Biochemist: How does a small protein grip a site where greasy strands and helices are interspersed with charged side chains? It must cover hydrocarbon while finding partners for buried polar groups.

Our target is a DUF72 domain-containing protein from Xanthomonadales: MPTASPRRVAASRIRVGCAGWSIASTQRGLVGDGASQLARYATRFDAVEINSTFYRAHRASTYQRWADSVPTHFRFSAKLPRAITHDARLYGVAPLLQTFLDEVGHLGDTLGCLLVQLPPSLAFDARTATTFFAMLRRRWHRGIACEPRHVSW

The starting minibinder is: MPKVRLEPTPEGILIIFEDLNEVLKKLLEFKEEQIAKEGDADKIDKAVMKELKKLLKEKAKELGIKNYDLKVTEFPLPDGGDVSINQQTYS

Structural biologist: Every structure and binding outcome here is computed, not measured. The binder's second strand pairs with the target's backbone from R13 to A19, flanked by contacts from its other strands and helices. This design is the current lead, and swaps always name binder residues.

Biochemist: Step one is P8R, L20V, V48I and I85K. Binder P8 rests on target I144 and A145, L20 on target C18, W21, Y41 and F45, and I85 on target C146. Is predicted binding diminished?

Structural biologist: Yes, diminished. Binder V20 reaches only target C18, while R8 and K85 make no firm contact. Lost hydrophobic packing is the likely cost, though no single swap can be blamed.

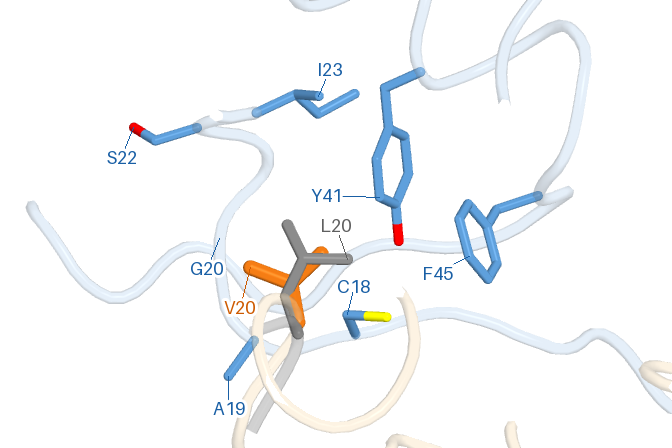
L20V near target C18, Y41 and F45, with the old side chain gray, the new orange and target residues blue. Only one of the repeated predictions is pictured each time, with dashes for its possible hydrogen bonds; the text goes by what most predictions agree on, which may be fewer bonds.

Biochemist: Next come L28A, D45V, F75Y and Q87M. Binder D45 salt-bridges target R44, and F75 lies against target F124, A129 and T130. Does the modelled complex tighten or loosen?

Structural biologist: Neither. The bridge and the ring's packing go, but binder K3 and K53 find target E147 and D46, which may compensate.

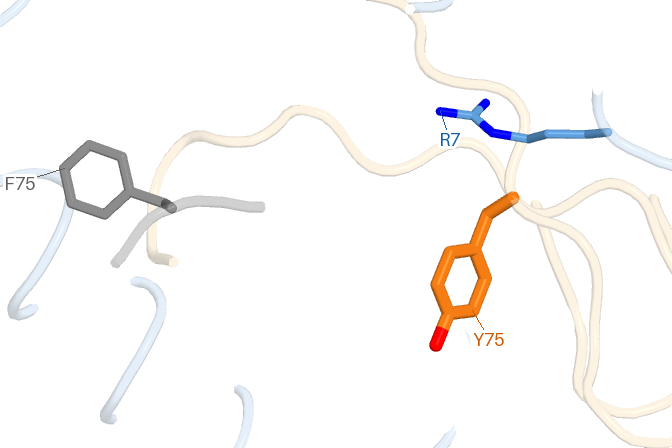
F75Y with target R7, the old binder overlaid on the new pose.

Biochemist: Take E11T, G12D, I15E and P76N. Binder E11 bridges target R15 and R75; I15, in the paired strand, touches target I14. Is this variant predicted to bind more tightly than the current lead?

Structural biologist: No, far less tightly, with no reliable pose. Charging a hydrophobic strand position could be responsible, as could losing the loop's glycine or salt bridges.

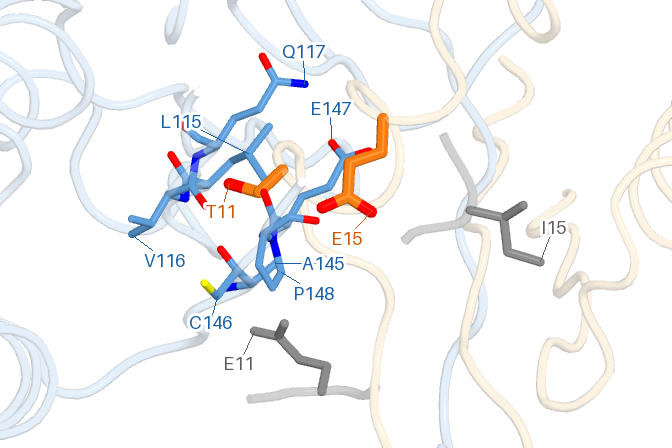
E11T and I15E overlaid on the earlier pose, with target L115, Q117 and E147.

Biochemist: E11D shortens that bridging acid, and F75P removes the ring beside target F124. Is the pair deleterious in the model?

Structural biologist: No, neutral. Binder D11 keeps the bridge to target R15 but not R75, and P75 has no lasting contact. Again the ring seems dispensable.

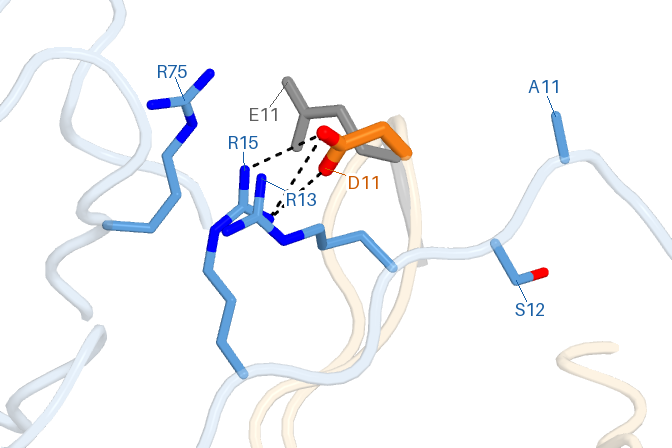
E11D with target R13, R15 and R75.

Biochemist: Now L52R and I85R. Binder L52, in the second helix, contacts target R44 and F45; I85 contacts target C146. Would you expect the hold to loosen?

Structural biologist: No, the predicted hold is about the same. Binder R52 and R85 hydrogen-bond to the backbone of target R44 and W153, respectively, perhaps repaying the lost packing.

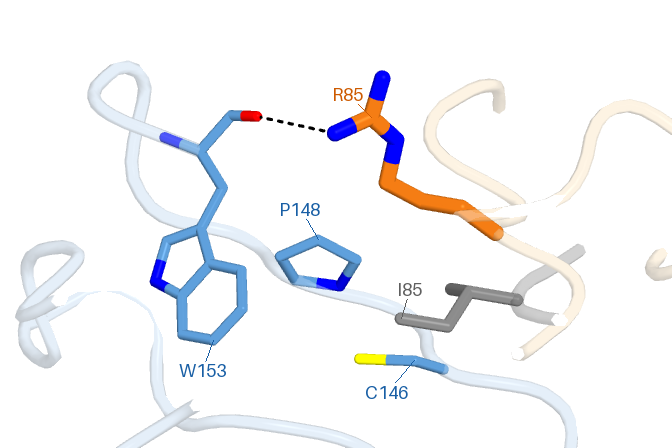
I85R with target C146, P148 and W153, the old binder overlaid on the new pose.

Biochemist: Suppose I order R5E, D69Q, E74H and L77Y together. Binder R5 bridges target E49 and E147, D69 touches target R8, E74 bridges target R7, and L77 meets target A134. Is predicted binding better or worse?

Structural biologist: Far worse; no credible pose emerges. I suspect R5E, which would put an acid between two target acids, but it isn't tested alone.

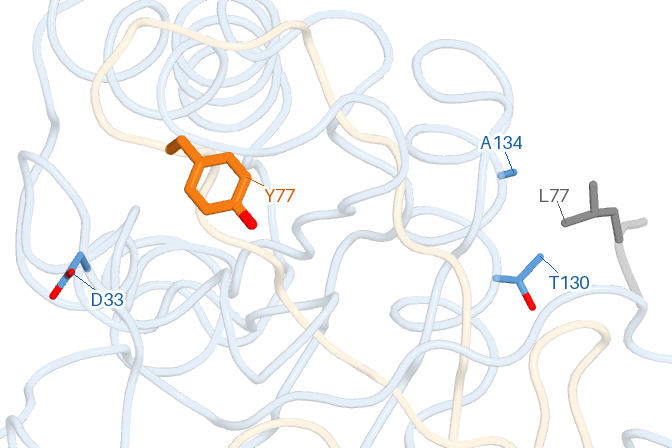
L77Y overlaid on the earlier pose, with target T130 and A134.

Biochemist: P10L changes a loop proline resting on target R142, and E74D shortens the partner of target R7. Is computed binding diminished?

Structural biologist: No, undiminished. Binder L10 still meets target R142, while D74 loses its contact, suggesting that bridge contributes little.

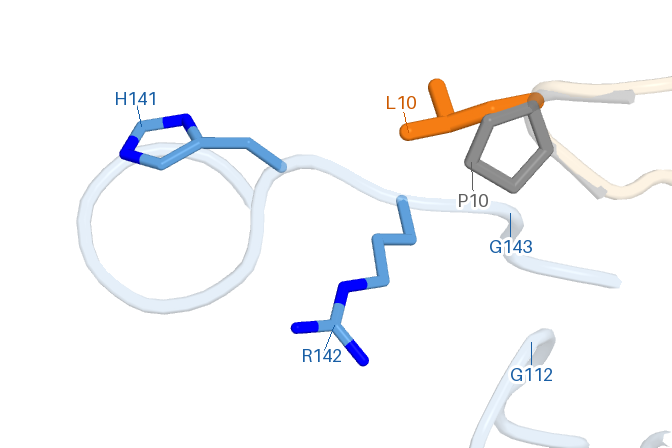
P10L with target G112 and R142.

Biochemist: Then E7A and P76V. Binder E7, in the first strand, hydrogen-bonds to target S77 and touches C113 and A145, close to the target's like-charged E49. Binder P76 only grazes the target. Tighter or looser in the model?

Structural biologist: Neither. Binder A7 touches just target C113. Relief from repulsion may be cancelled by the lost hydrogen bond and packing.

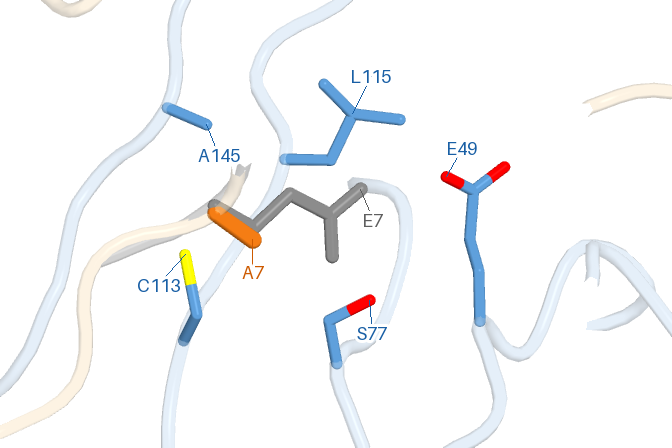
E7A with target E49, S77 and C113.

Biochemist: E11D returns, this time with S84D. Binder E11 has its two arginine partners, and S84 brushes target I144. Is this predicted to bind more tightly?

Structural biologist: No, just as tightly. Binder D11 again holds target R15, and D84 only skims target R137 without forming a bridge. A shorter acid apparently suffices at position 11.

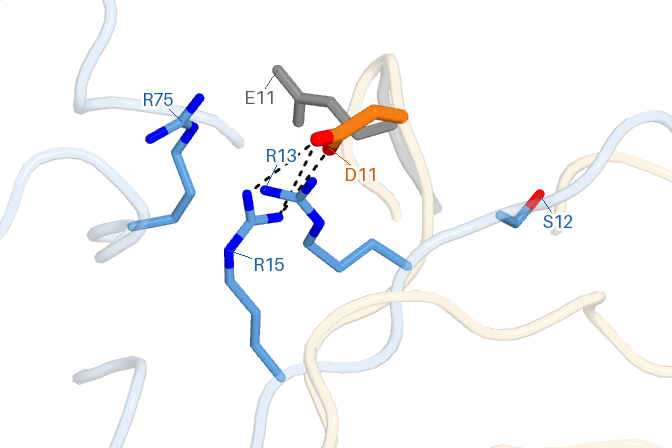
E11D with target S12, R15 and R75.

Biochemist: What about Y68I and E74Y? Binder Y68 touches target A11 and I14 and pairs with A11's backbone; E74 bridges target R7. Deleterious, by the prediction?

Structural biologist: No, neutral. Binder I68 disengages, while Y74 lies against target R7 and pairs with the backbone of target S5. This region seems to accept alternative contacts.

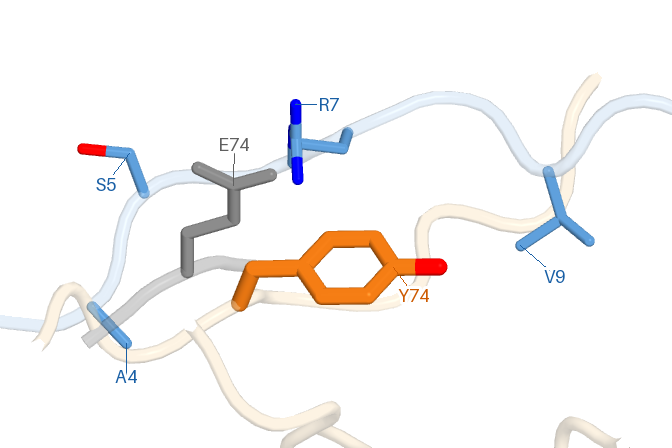
E74Y with target S5 and R7.

Biochemist: Consider E7M, L52Q, D82P and S84A. Binder E7 sits by target E49, L52 against target R44 and F45, and S84 near target I144; D82 has no steady partner. Would you expect a looser hold?

Structural biologist: No, the predicted hold tightens, and this becomes the current lead. Binder M7 packs against target E49, S77, C113, L115 and A145, plausibly removing the repulsion while filling space that alanine leaves empty. Binder A84 pairs with the backbone of target I144 and C146, P82's backbone bonds to target R137, and Q52 bonds to target R44. Any of these could contribute.

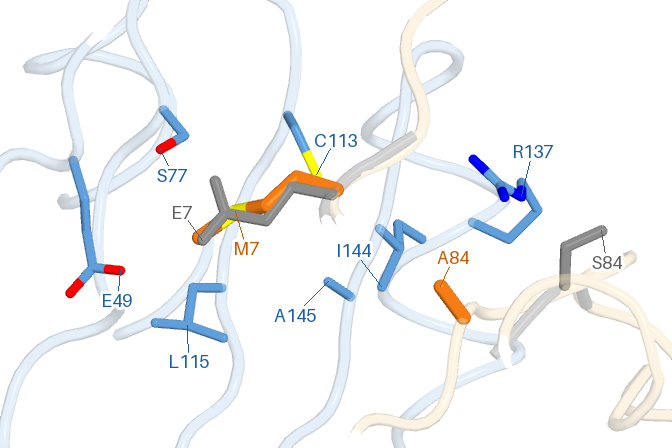
E7M and S84A with target E49, C113, L115, I144 and A145.

Biochemist: On that background, E22D and L70Y change two residues that now lack steady target contact. If I order this variant, is predicted binding better or worse?

Structural biologist: Better, so both swaps carry forward. Binder Y70 packs against target V9 and pairs with its backbone, perhaps securing the third strand. Binder D22 still touches nothing, though an indirect effect is possible.

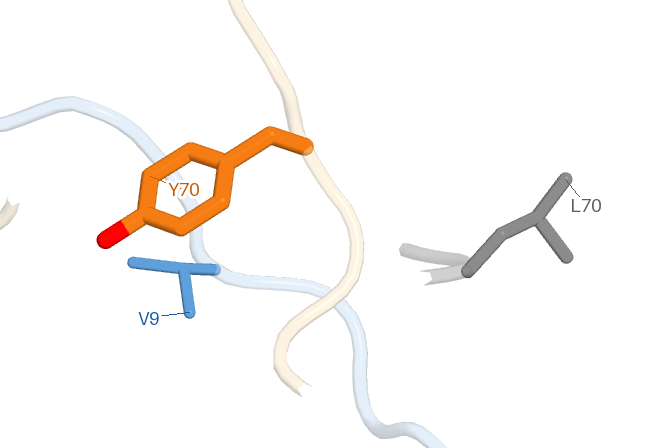
L70Y with target V9, the old binder overlaid on the new pose.

Biochemist: Now P2L, V72T, D79E and N86E. Binder P2 touches target E147, D79 bridges target R138, and V72 and N86 pair with the backbone of target R7 and C146, respectively. Is modelled binding diminished?

Structural biologist: Yes, greatly. Binder E79 keeps its bridge, but L2 loses contact, and T72 and E86 lose their backbone pairing. Fraying two strand contacts at once may explain it.

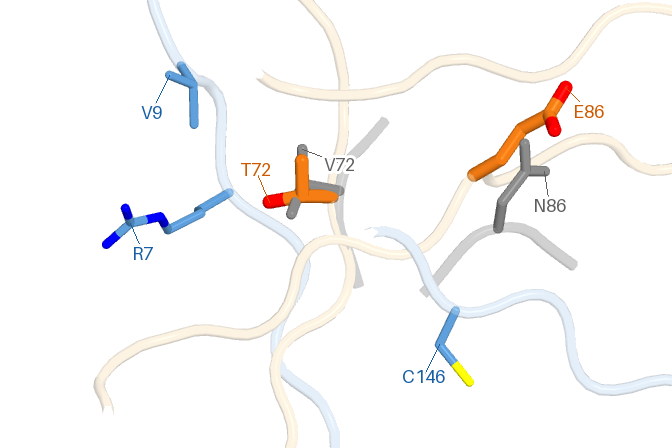
V72T and N86E with target R7, V9 and C146.

Biochemist: Next are L14R, K31W, L56Y and E74K. Binder L14 lies against target R15, A47 and R75; K31 bonds to target G29's backbone, L56 touches target V16, and E74 bridges target R7. Does the modelled complex tighten or loosen?

Structural biologist: Neither, though the pose shifts. Binder R14 sits near two target arginines, and Y56 and K74 lose contact. Binder W31 covers target I14 and V16, possibly offsetting those costs.

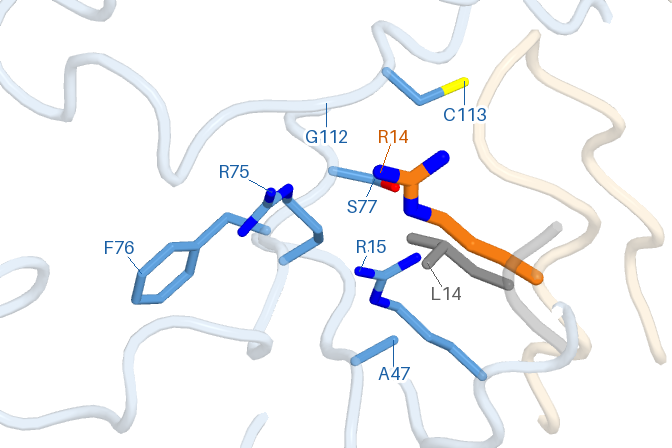
L14R with target R15, R75 and C113.

Biochemist: R5Y replaces the arginine bridging target E49 and E147, and V83Y the valine against target F133 and I144. Is predicted binding tighter than the current lead's?

Structural biologist: No, about as tight. Binder Y5 packs against target L115 and hydrogen-bonds to Q117 and E147 there; binder Y83 keeps only target I144. Position 5 apparently can manage without a positive charge, given packing and hydrogen bonds.

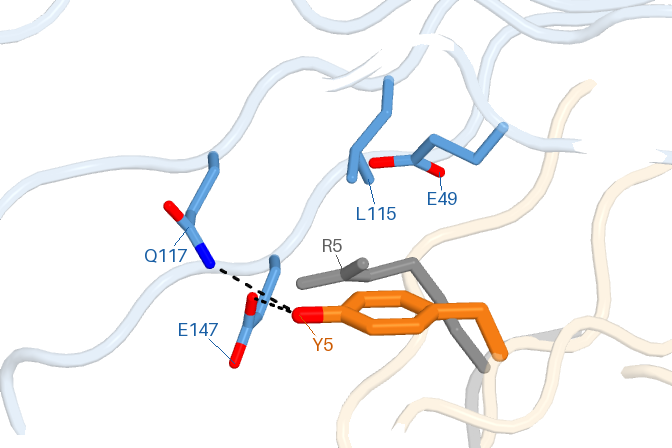
R5Y with target E49, L115, Q117 and E147.

Biochemist: L56F and L77M stay hydrophobic. Binder L56 touches target V16, and L77 lies on target F133 and R137. Are they deleterious in the model?

Structural biologist: Yes, deleterious. Binder F56 adds target F45, while M77 loses target R137, and a few contacts elsewhere change. These trades don't clearly explain the drop.

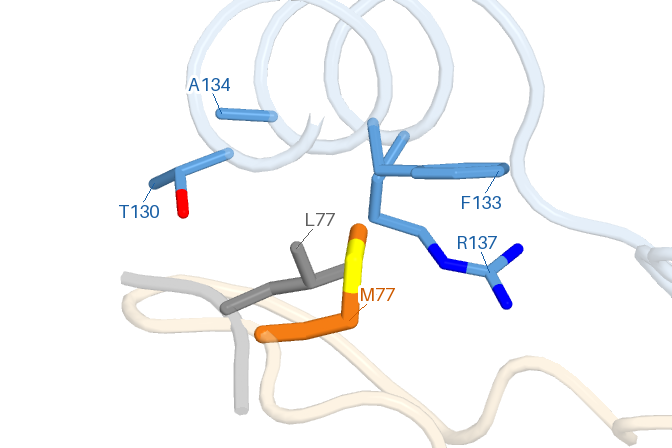
L77M with target F133 and R137.

Biochemist: K3R and D19E preserve charge at two loop positions without steady target contact. Would you expect the hold to loosen?

Structural biologist: No, the predicted hold tightens greatly, and both swaps are kept. Binder R3 bridges target E147, despite target R149 nearby, while E19 only brushes target C18. Arginine's broad charged tip may suit that acid, but the pose also shifts, so neither swap gets sole credit.

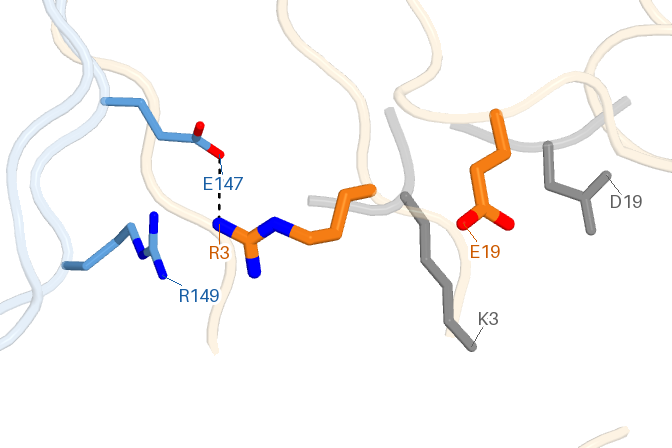
K3R and D19E with target E147 and R149.

Biochemist: Which design comes out best overall?

Structural biologist: That one, predicted to bind far better than the start, with a confidently modelled interface. It carries K3R, E7M, D19E, E22D, L52Q, L70Y, D82P and S84A.

Its sequence is: MPRVRLMPTPEGILIIFEELNDVLKKLLEFKEEQIAKEGDADKIDKAVMKEQKKLLKEKAKELGIKNYDYKVTEFPLPDGGPVAINQQTYS

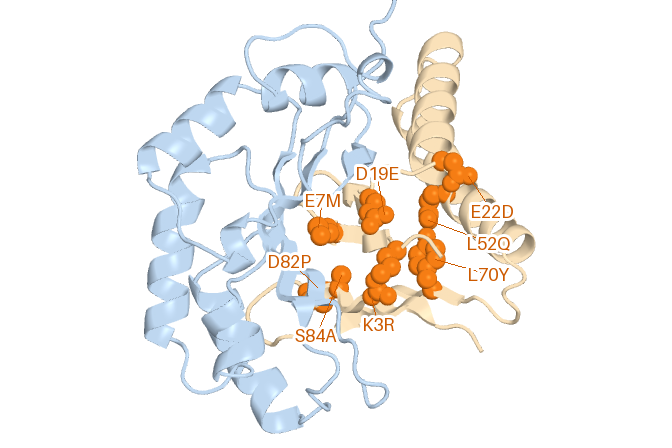
The final complex, target pale blue and binder pale orange, with changed side chains as orange spheres.

Biochemist: So what does this target want?

Structural biologist: The predictions favor backbone pairing in two places: binder residues 13, 15 and 17 along target R13 to A19, and binder A84 and N86 along target I144 to C146. They favor arginines at binder positions 3 and 5 facing target E147 and E49, though tyrosine is tolerated at 5. Position 7 suits a long, uncharged side chain reaching target C113, L115 and A145, and position 11 an acid near the target's arginines.

Hydrophobic side chains supply much of the rest: binder I15 and I16 in the paired strand, L20, L24 and L28 around target F45, and L77 and V83 on target F133. The third strand's contacts seem more negotiable; even Y70's is absent from the final pose.

Avoid acids at binder positions 5, 15 and 86, and be wary of shrinking L20 or combining L56F with L77M. Each warning comes from grouped swaps, so it marks a predicted risk without proving which residue is responsible.